The target was ABC-three component system middle component 2, from Eubacteriales, and this sequence may be just one domain of it: MTGLFNTTFELSLRAMLLLTVAERKDMTLDRIAAYDFIAIYGSYFGLTENNLHGENDYSFSEFASRRELLNEALKGLVLDGLVRATHRKAGFCYEITEDGRAFCNKQSTEYAKAYRTMVSRTNQKFGNNSEIDLLTIISKKAEEALRR

The starting design was a 63-residue minibinder: MIEEILKYAKLLLKNNTKEGLLPAEALLDFLYSFYKKAGAPDMEKIEKIYKEAKKIFKKVFKQ

Folding the sequences together gives this model.
């Protein structure tokens, strides 16, 4: 049963939705991972009252392990022609392709709508923050959760 | 994968819970869209499982 969630396939869906909403040239693996985390756990960042996956005391411990799964998901999306990777100074950056956008536009479930909304709010609030700033913000929230 | 989603839908209904309902339904539709685009060896089976899982998710949503 646990094999359904927290998989490369689940992260592939979210990565495509994320890249479709947050059209940026600086979407490295780490920025995507940070954006995904903030979107899922938006209540910790003042973006929503209720988190998309509910409350999860282990949310911050999952952040690091999800990075590797996300890396695998992005590689698969590139191979499928749904995402493209560009090598820039900061490393590989990812963008949705025309095919990927068309595929994503068909994803209209309540979850997809809610996730898009959370990504939009994340980009609005944190779009001027560097990747390092985002990781620092997440780390500070993790420390606060452990103290409680 | 689609069979695991159907099993999860049945588990939610049996246990009278909505935990994970929204992401599971999203994964079902995402996977189904992928099968429709890329094709599957037994598309008739995929269609049958998809329809059954969607029906069960609707019941779970209403409980």
């Amino acid at each position: 049963m646990t094999g359904l969630f927290n998989t490369t396939f689940e992260l592939s869906l979210r990565a495509m939705l994320l890249l479709t909403v947050a059209e940026r040239k600086d979407m490295t693996l780490d920025r995507i991972a940070a954006y995904d985390f903030i979107a899922i756990y938006g209540s910790y960042f003042g973006l929503t009252e209720n988190n998309l996956h509910g409350e999860n005391d282990y949310s911050f411990s999952e952040f690091a392990s999800r990075r590797e799964l996300l890396n695998e998901a992005l590689k698969g999306l590139v191979l499928d022609g749904l995402v493209r990777a560009t090598h820039r100074k900061a490393g590989f950056c990812y963008e949705i392709t025309e095919d990927g956008r068309a595929f994503c536009n068909k994803q209209s479930t309540e979850y997809a709508k809610a996730y898009r909304t959370m990504v939009s709010r994340t980009n609005q609030k944190f779009g001027n923050n560097s990747e390092i700033d985002l990781l620092t913000i997440i780390s500070k929230k993790a420390e606060e959760a452990l103290r409680r | 994968m689609i069979e695991e989603i159907l099993k999860y839908a049945k588990l939610l209904l049996k246990n009278n819970t909505k935990e994970g309902l929204l992401p599971a339904e999203a994964l079902l539709d995402f996977l189904y869209s992928f099968y429709k685009k890329a094709g599957a060896p037994d598309m008739e089976k995929i269609e049958k499982i998809y329809k059954e899982a969607k029906k069960i998710f609707k019941k779970v949503f209403k409980q």

The site was a largely hydrophobic surface that ran from the target's loop residues Leu4 and Phe5, across the helical Phe9, Leu13 and Met16, to Phe103 and Tyr111. Polar target residues, including Glu10, Ser12, Gln107 and Thr109, lay in and around it. The binder covered this surface mainly with its second helix, while its first helix rested against Leu4 and Phe5.

The structures and all effects on binding described here were computed predictions, plausible but never measured. Each variant was made from the best design so far, the incumbent, and compared with it.

The first variant changed the binder's Glu19 to Pro, and predicted affinity fell. Glu19, in the second helix, had no lasting contact with the target, and the variant could not be placed with confidence. Proline lacks a backbone amide hydrogen and restricts the chain's geometry, so it may have disturbed the helix that carried most of the interface.

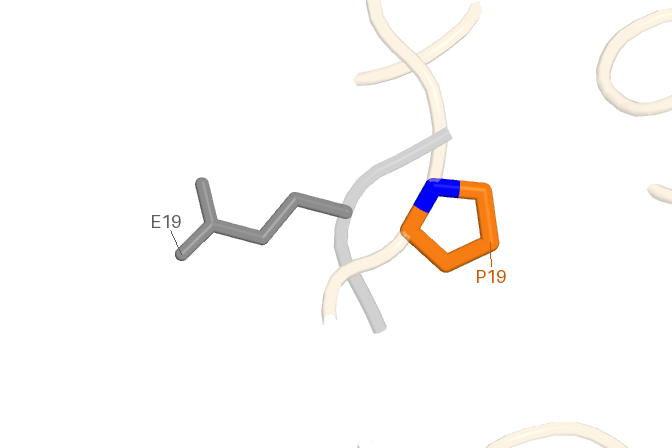
Glu19 to Pro on the incumbent's pose, with the old side chain gray, the new one orange and no target residue, blue in these close-ups, near enough to be drawn. Throughout, dashed lines are the polar contacts of just the one model drawn; the discussion ignores those that don't recur across predictions.

Ala24 to Ser was predicted to be harmful. This second-helix alanine had only grazed the target's Leu4 and Phe5, and with serine no reliable pose emerged. Serine is more polar and favors helices less, either of which could have counted against it beside two hydrophobic residues.

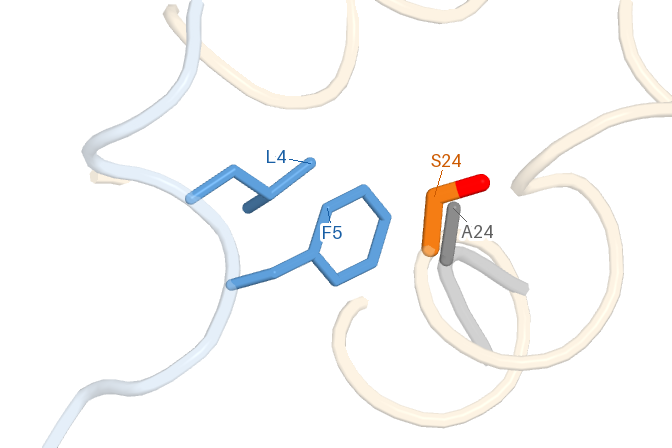
Ala24 to Ser on the incumbent's pose, with the target's Leu4 and Phe5.

With Leu22 to Val, predicted affinity dropped. The leucine had lightly brushed the target's Glu110 and Tyr111, whereas the variant's position was uncertain. Valine is shorter and branches close to the backbone, which suits helices poorly, so the cost may have lain in either reach or helix stability.

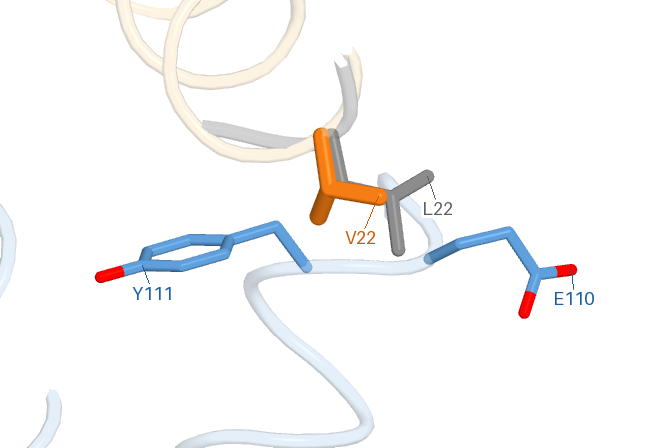
Leu22 to Val on the incumbent's pose, beside the target's Glu110 and Tyr111.

Swapping Phe30 to Lys lowered predicted affinity. Phe30 sat at the heart of the interface, against the target's Phe9, Ser12, Leu13, Met16, Phe103 and Gln107. The lysine variant had no trustworthy pose, probably because it replaced a broad ring with a flexible chain whose charge would be costly to bury in this pocket.

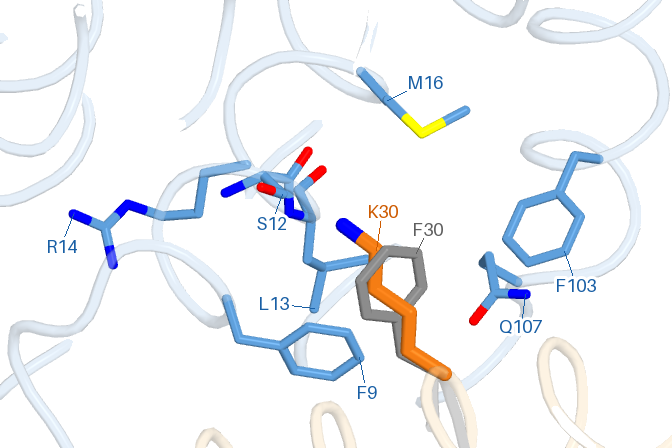
Phe30 to Lys on the incumbent's pose, among target residues including Phe9, Leu13, Met16 and Phe103.

Leu11 to Ile and Phe30 to Leu, made together, were predicted to be harmful. Leu11, in the first helix, had no persistent target contact, and the variant's placement was unresolved. Leucine at position 30 kept the hydrophobic character but may have filled the pocket less well than a ring, although an effect of Ile11 on the binder's fold could not be excluded.

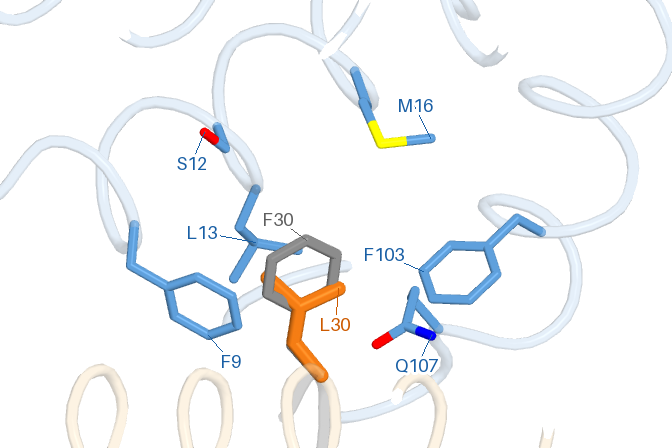
Phe30 to Leu on the incumbent's pose, with target residues including Phe9, Leu13, Met16 and Phe103.

Predicted affinity fell when Tyr8 was changed to Met. From the first helix, the tyrosine had lain against the target's Leu4 and Phe5, while the methionine variant found no dependable pose. A rigid, flat ring may have supported this edge of the interface better than a flexible chain.

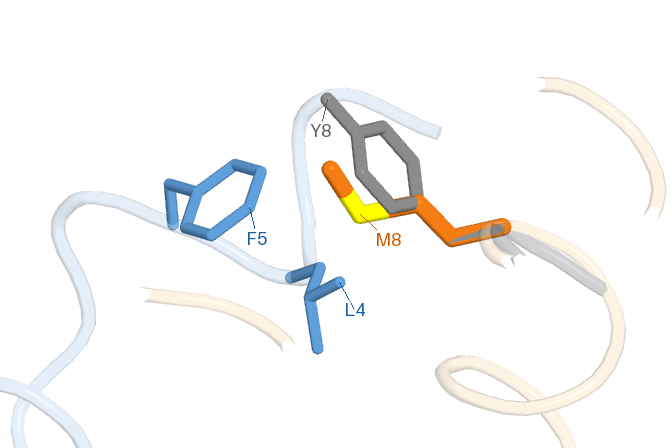
Tyr8 to Met on the incumbent's pose, next to the target's Leu4 and Phe5.

Glu25 to Gln reduced predicted affinity. The second-helix glutamate had made only glancing contact with the target's Thr109, and the swap removed its charge while keeping its shape. That contact did not explain why the pose became uncertain, and the starting design may simply have been easy to unsettle.

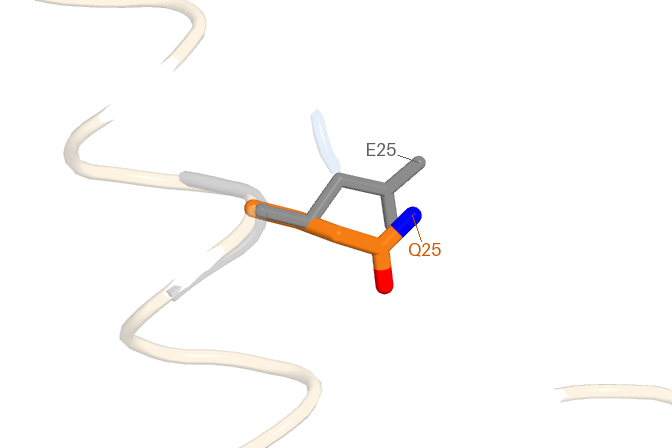
Glu25 to Gln on the incumbent's pose, with no target residue close enough to be drawn.

Changing Lys37 to Arg raised predicted affinity. The lysine, far along the second helix, had rested on the target's Phe103. Arginine kept that contact, added packing against Leu82 and formed a hydrogen bond to the backbone of Asp80. Its longer reach and flat guanidinium group, which can both pack and donate hydrogen bonds, probably suited this rim of the site. The variant became the incumbent.

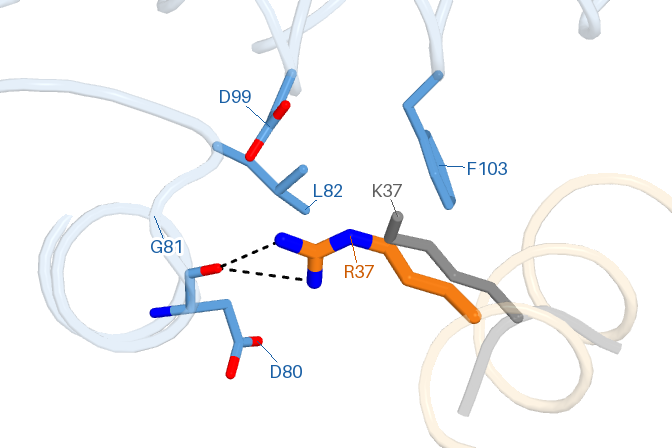
Lys37 to Arg, with target residues including Asp80, Leu82 and Phe103.

Pro23 to Arg was predicted to be helpful. Proline, in the second helix, had packed against the target's Tyr111. Arginine did so too, but also reached His53 and made a salt bridge with Glu10.

The binder shifted as well. Its Tyr8 gained a hydrogen bond to the target's Glu10, Ile5 met Phe9, and Glu19 met His53, while Tyr8 and Ala24 left Phe5, and Phe30 left Gln107. The gain could therefore have come from the longer side chain, the removal of a helical proline or the new seating. Arg23 was carried forward alongside Arg37.

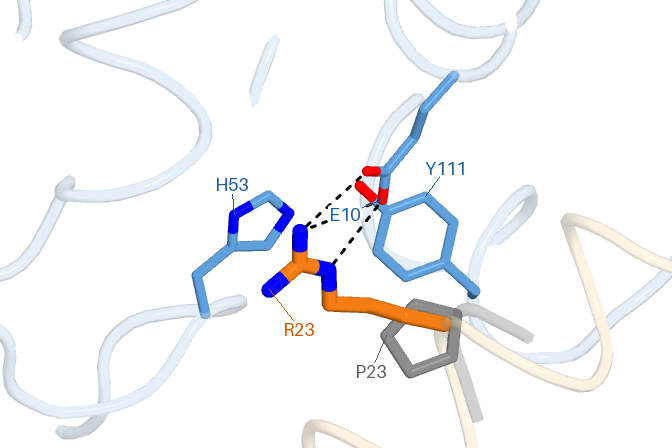
Pro23 to Arg, with the target's Glu10, His53 and Tyr111.

When Arg23 was changed to Glu, predicted affinity fell sharply. No convincing pose replaced the one in which arginine had engaged the target's Glu10, His53 and Tyr111. A carboxylate here would have faced the like charge of Glu10, making repulsion a likely cause.

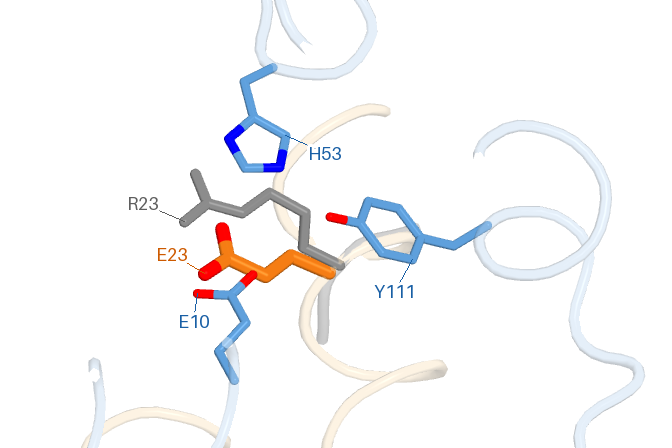
Arg23 to Glu on the incumbent's pose, near the target's Glu10, His53 and Tyr111.

Arg23 to Met was predicted to be harmless, though no improvement. Methionine gave up the salt bridge and the His53 contact but packed against the target's Phe5, Glu10 and Tyr111. Elsewhere, the binder's Arg37 gained a salt bridge with Asp99 and Leu22 met Glu110, while Tyr8 lost its hydrogen bond and Ile5 left Phe9. A positive charge at position 23 thus seemed dispensable if a long, uncharged side chain packed there instead. The incumbent kept its arginine.

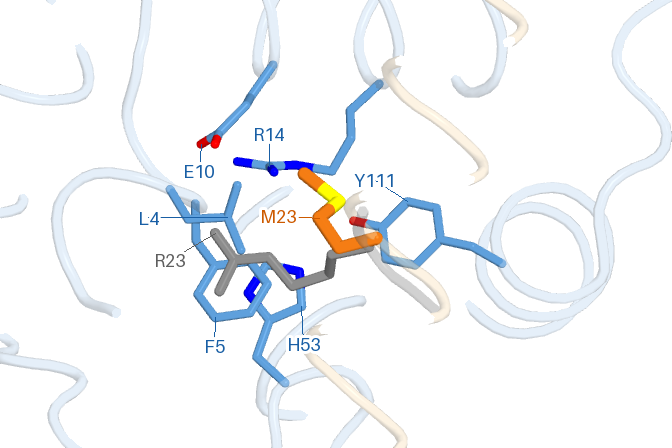
Arg23 to Met, with target residues including Phe5, Glu10, His53 and Tyr111.

Tyr8 to Phe left predicted affinity about level. In the incumbent, the tyrosine had touched the target's Asn6 and hydrogen-bonded to Glu10. Phenylalanine, lacking the hydroxyl, lay against Leu4 instead. The binder's Arg23 and Leu27 picked up contacts with Phe5, and Leu27 also with Leu4, while Ile5 left Phe9. Taken with the earlier methionine swap, this suggested that the ring mattered more than its hydroxyl. Tyr8 stayed.

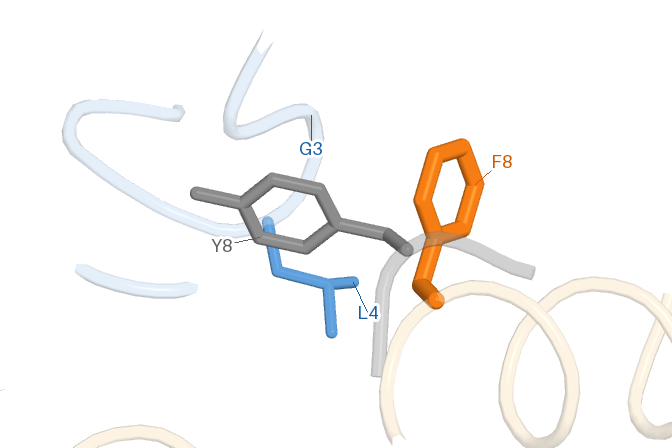
Tyr8 to Phe, with the incumbent laid onto the new pose beside the target's Gly3 and Leu4.

Combining Glu19 to Met with Ala26 to Phe made predicted affinity fall steeply. Met19 traded the glutamate's contacts with the target's His53 and Gly54 for Leu52 and Tyr111. Where the small Ala26 had touched Tyr111, phenylalanine also reached Leu13, Leu17 and Ala112.

The pose moved, and despite new contacts for the binder's Leu22, Arg23 and Leu27, both Phe30 and Ile5 lost the target's Phe9, and Tyr8 lost its hydrogen bond. The bulky ring may have pried the helix out of its seat, but neither swap was tested alone.

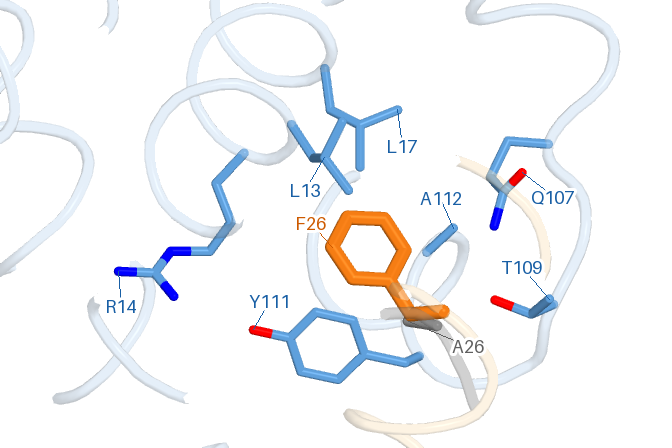
Ala26 to Phe, with target residues including Leu13, Leu17, Tyr111 and Ala112.

Predicted affinity rose with Phe30 to Tyr. The ring still packed against the target's Phe9, Leu13, Met16 and Phe103, and its new hydroxyl formed a hydrogen bond with Ser12. A buried polar group generally needs a partner, and here the pocket appeared to supply one without sacrificing the aromatic fit.

The binder's Arg23 also gained packing on Phe5 and hydrogen bonds to Asn6 and His53, although Ile5 and Leu27 left Phe9, and Tyr8 lost its bond to Glu10. This variant took over as the incumbent.

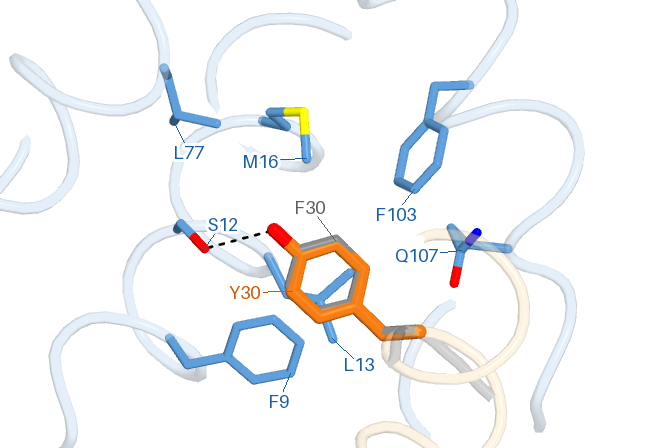
Phe30 to Tyr, among target residues including Phe9, Ser12, Leu13, Met16 and Phe103.

The pair Phe34 to Met and Phe61 to Lys was predicted to be helpful. Phe34, in the second helix, had only skimmed the target's Asp80 and Phe103, whereas methionine settled against Leu82 and Phe103, perhaps because it could bend to fit. Position 61, in the third helix, made no sustained target contact with either residue. The binder's Tyr8 also gained contacts with Thr2 and Phe5, and Leu22 with Glu110. Met34 offered the more direct explanation, but an indirect contribution from Lys61 remained possible. Both were kept.

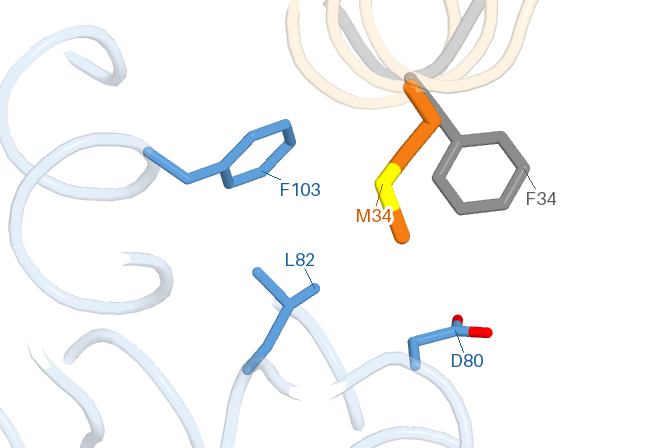
Phe34 to Met, with the target's Asp80, Leu82 and Phe103.

Ala26 to Gly brought predicted affinity down. Alanine had packed against the target's Tyr111, but glycine only grazed Leu13, Thr109 and Tyr111, and the binder's neighboring Leu27 lost its contact with Phe5. Removing the methyl group probably loosened both the local packing and the helix itself, so Ala26 was retained.

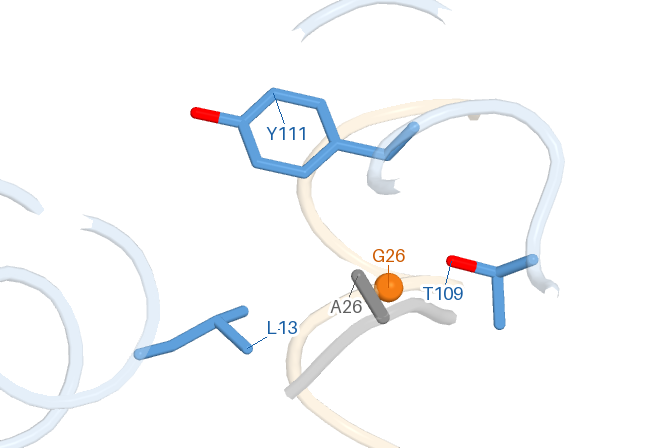
Ala26 to Gly, near the target's Leu13, Thr109 and Tyr111.

The best design overall carried Pro23 to Arg, Phe30 to Tyr, Phe34 to Met, Lys37 to Arg and Phe61 to Lys. Its interface was modelled with confidence, and its predicted affinity was far above that of the start.

Its sequence was: MIEEILKYAKLLLKNNTKEGLLRAEALLDYLYSMYKRAGAPDMEKIEKIYKEAKKIFKKVKKQ

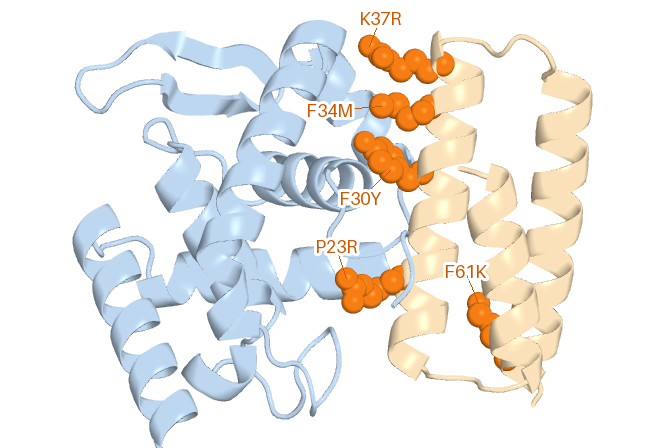
The whole final complex, with the target pale blue, the binder pale orange and the side chains that differ from the start as orange spheres.

For this target, the predictions favored a helix laid across the hydrophobic surface with an aromatic anchor at binder position 30, preferably tyrosine, which could pack among the target's Phe9, Leu13, Met16 and Phe103 while bonding to Ser12. On one side, they favored a long side chain at position 23, arginine or methionine, against the target's Glu10 and Tyr111. On the other, they favored arginine at 37, reaching the target's Asp80 backbone, Leu82 and Phe103, and probably methionine at 34.

Around these, the preferred design kept alanine at 26 against the target's Tyr111, and an aromatic ring at 8 near Leu4 and Phe5, where the untested Leu27 also packed. The predictions argued against a negative charge at 23, lysine at 30, glycine at 26 and proline at 19, and against Met8, Val22, Ser24 and Gln25 in the starting design. Leucine at 30 and a bulky ring at 26 also looked unfavorable, though each was tried only alongside another swap.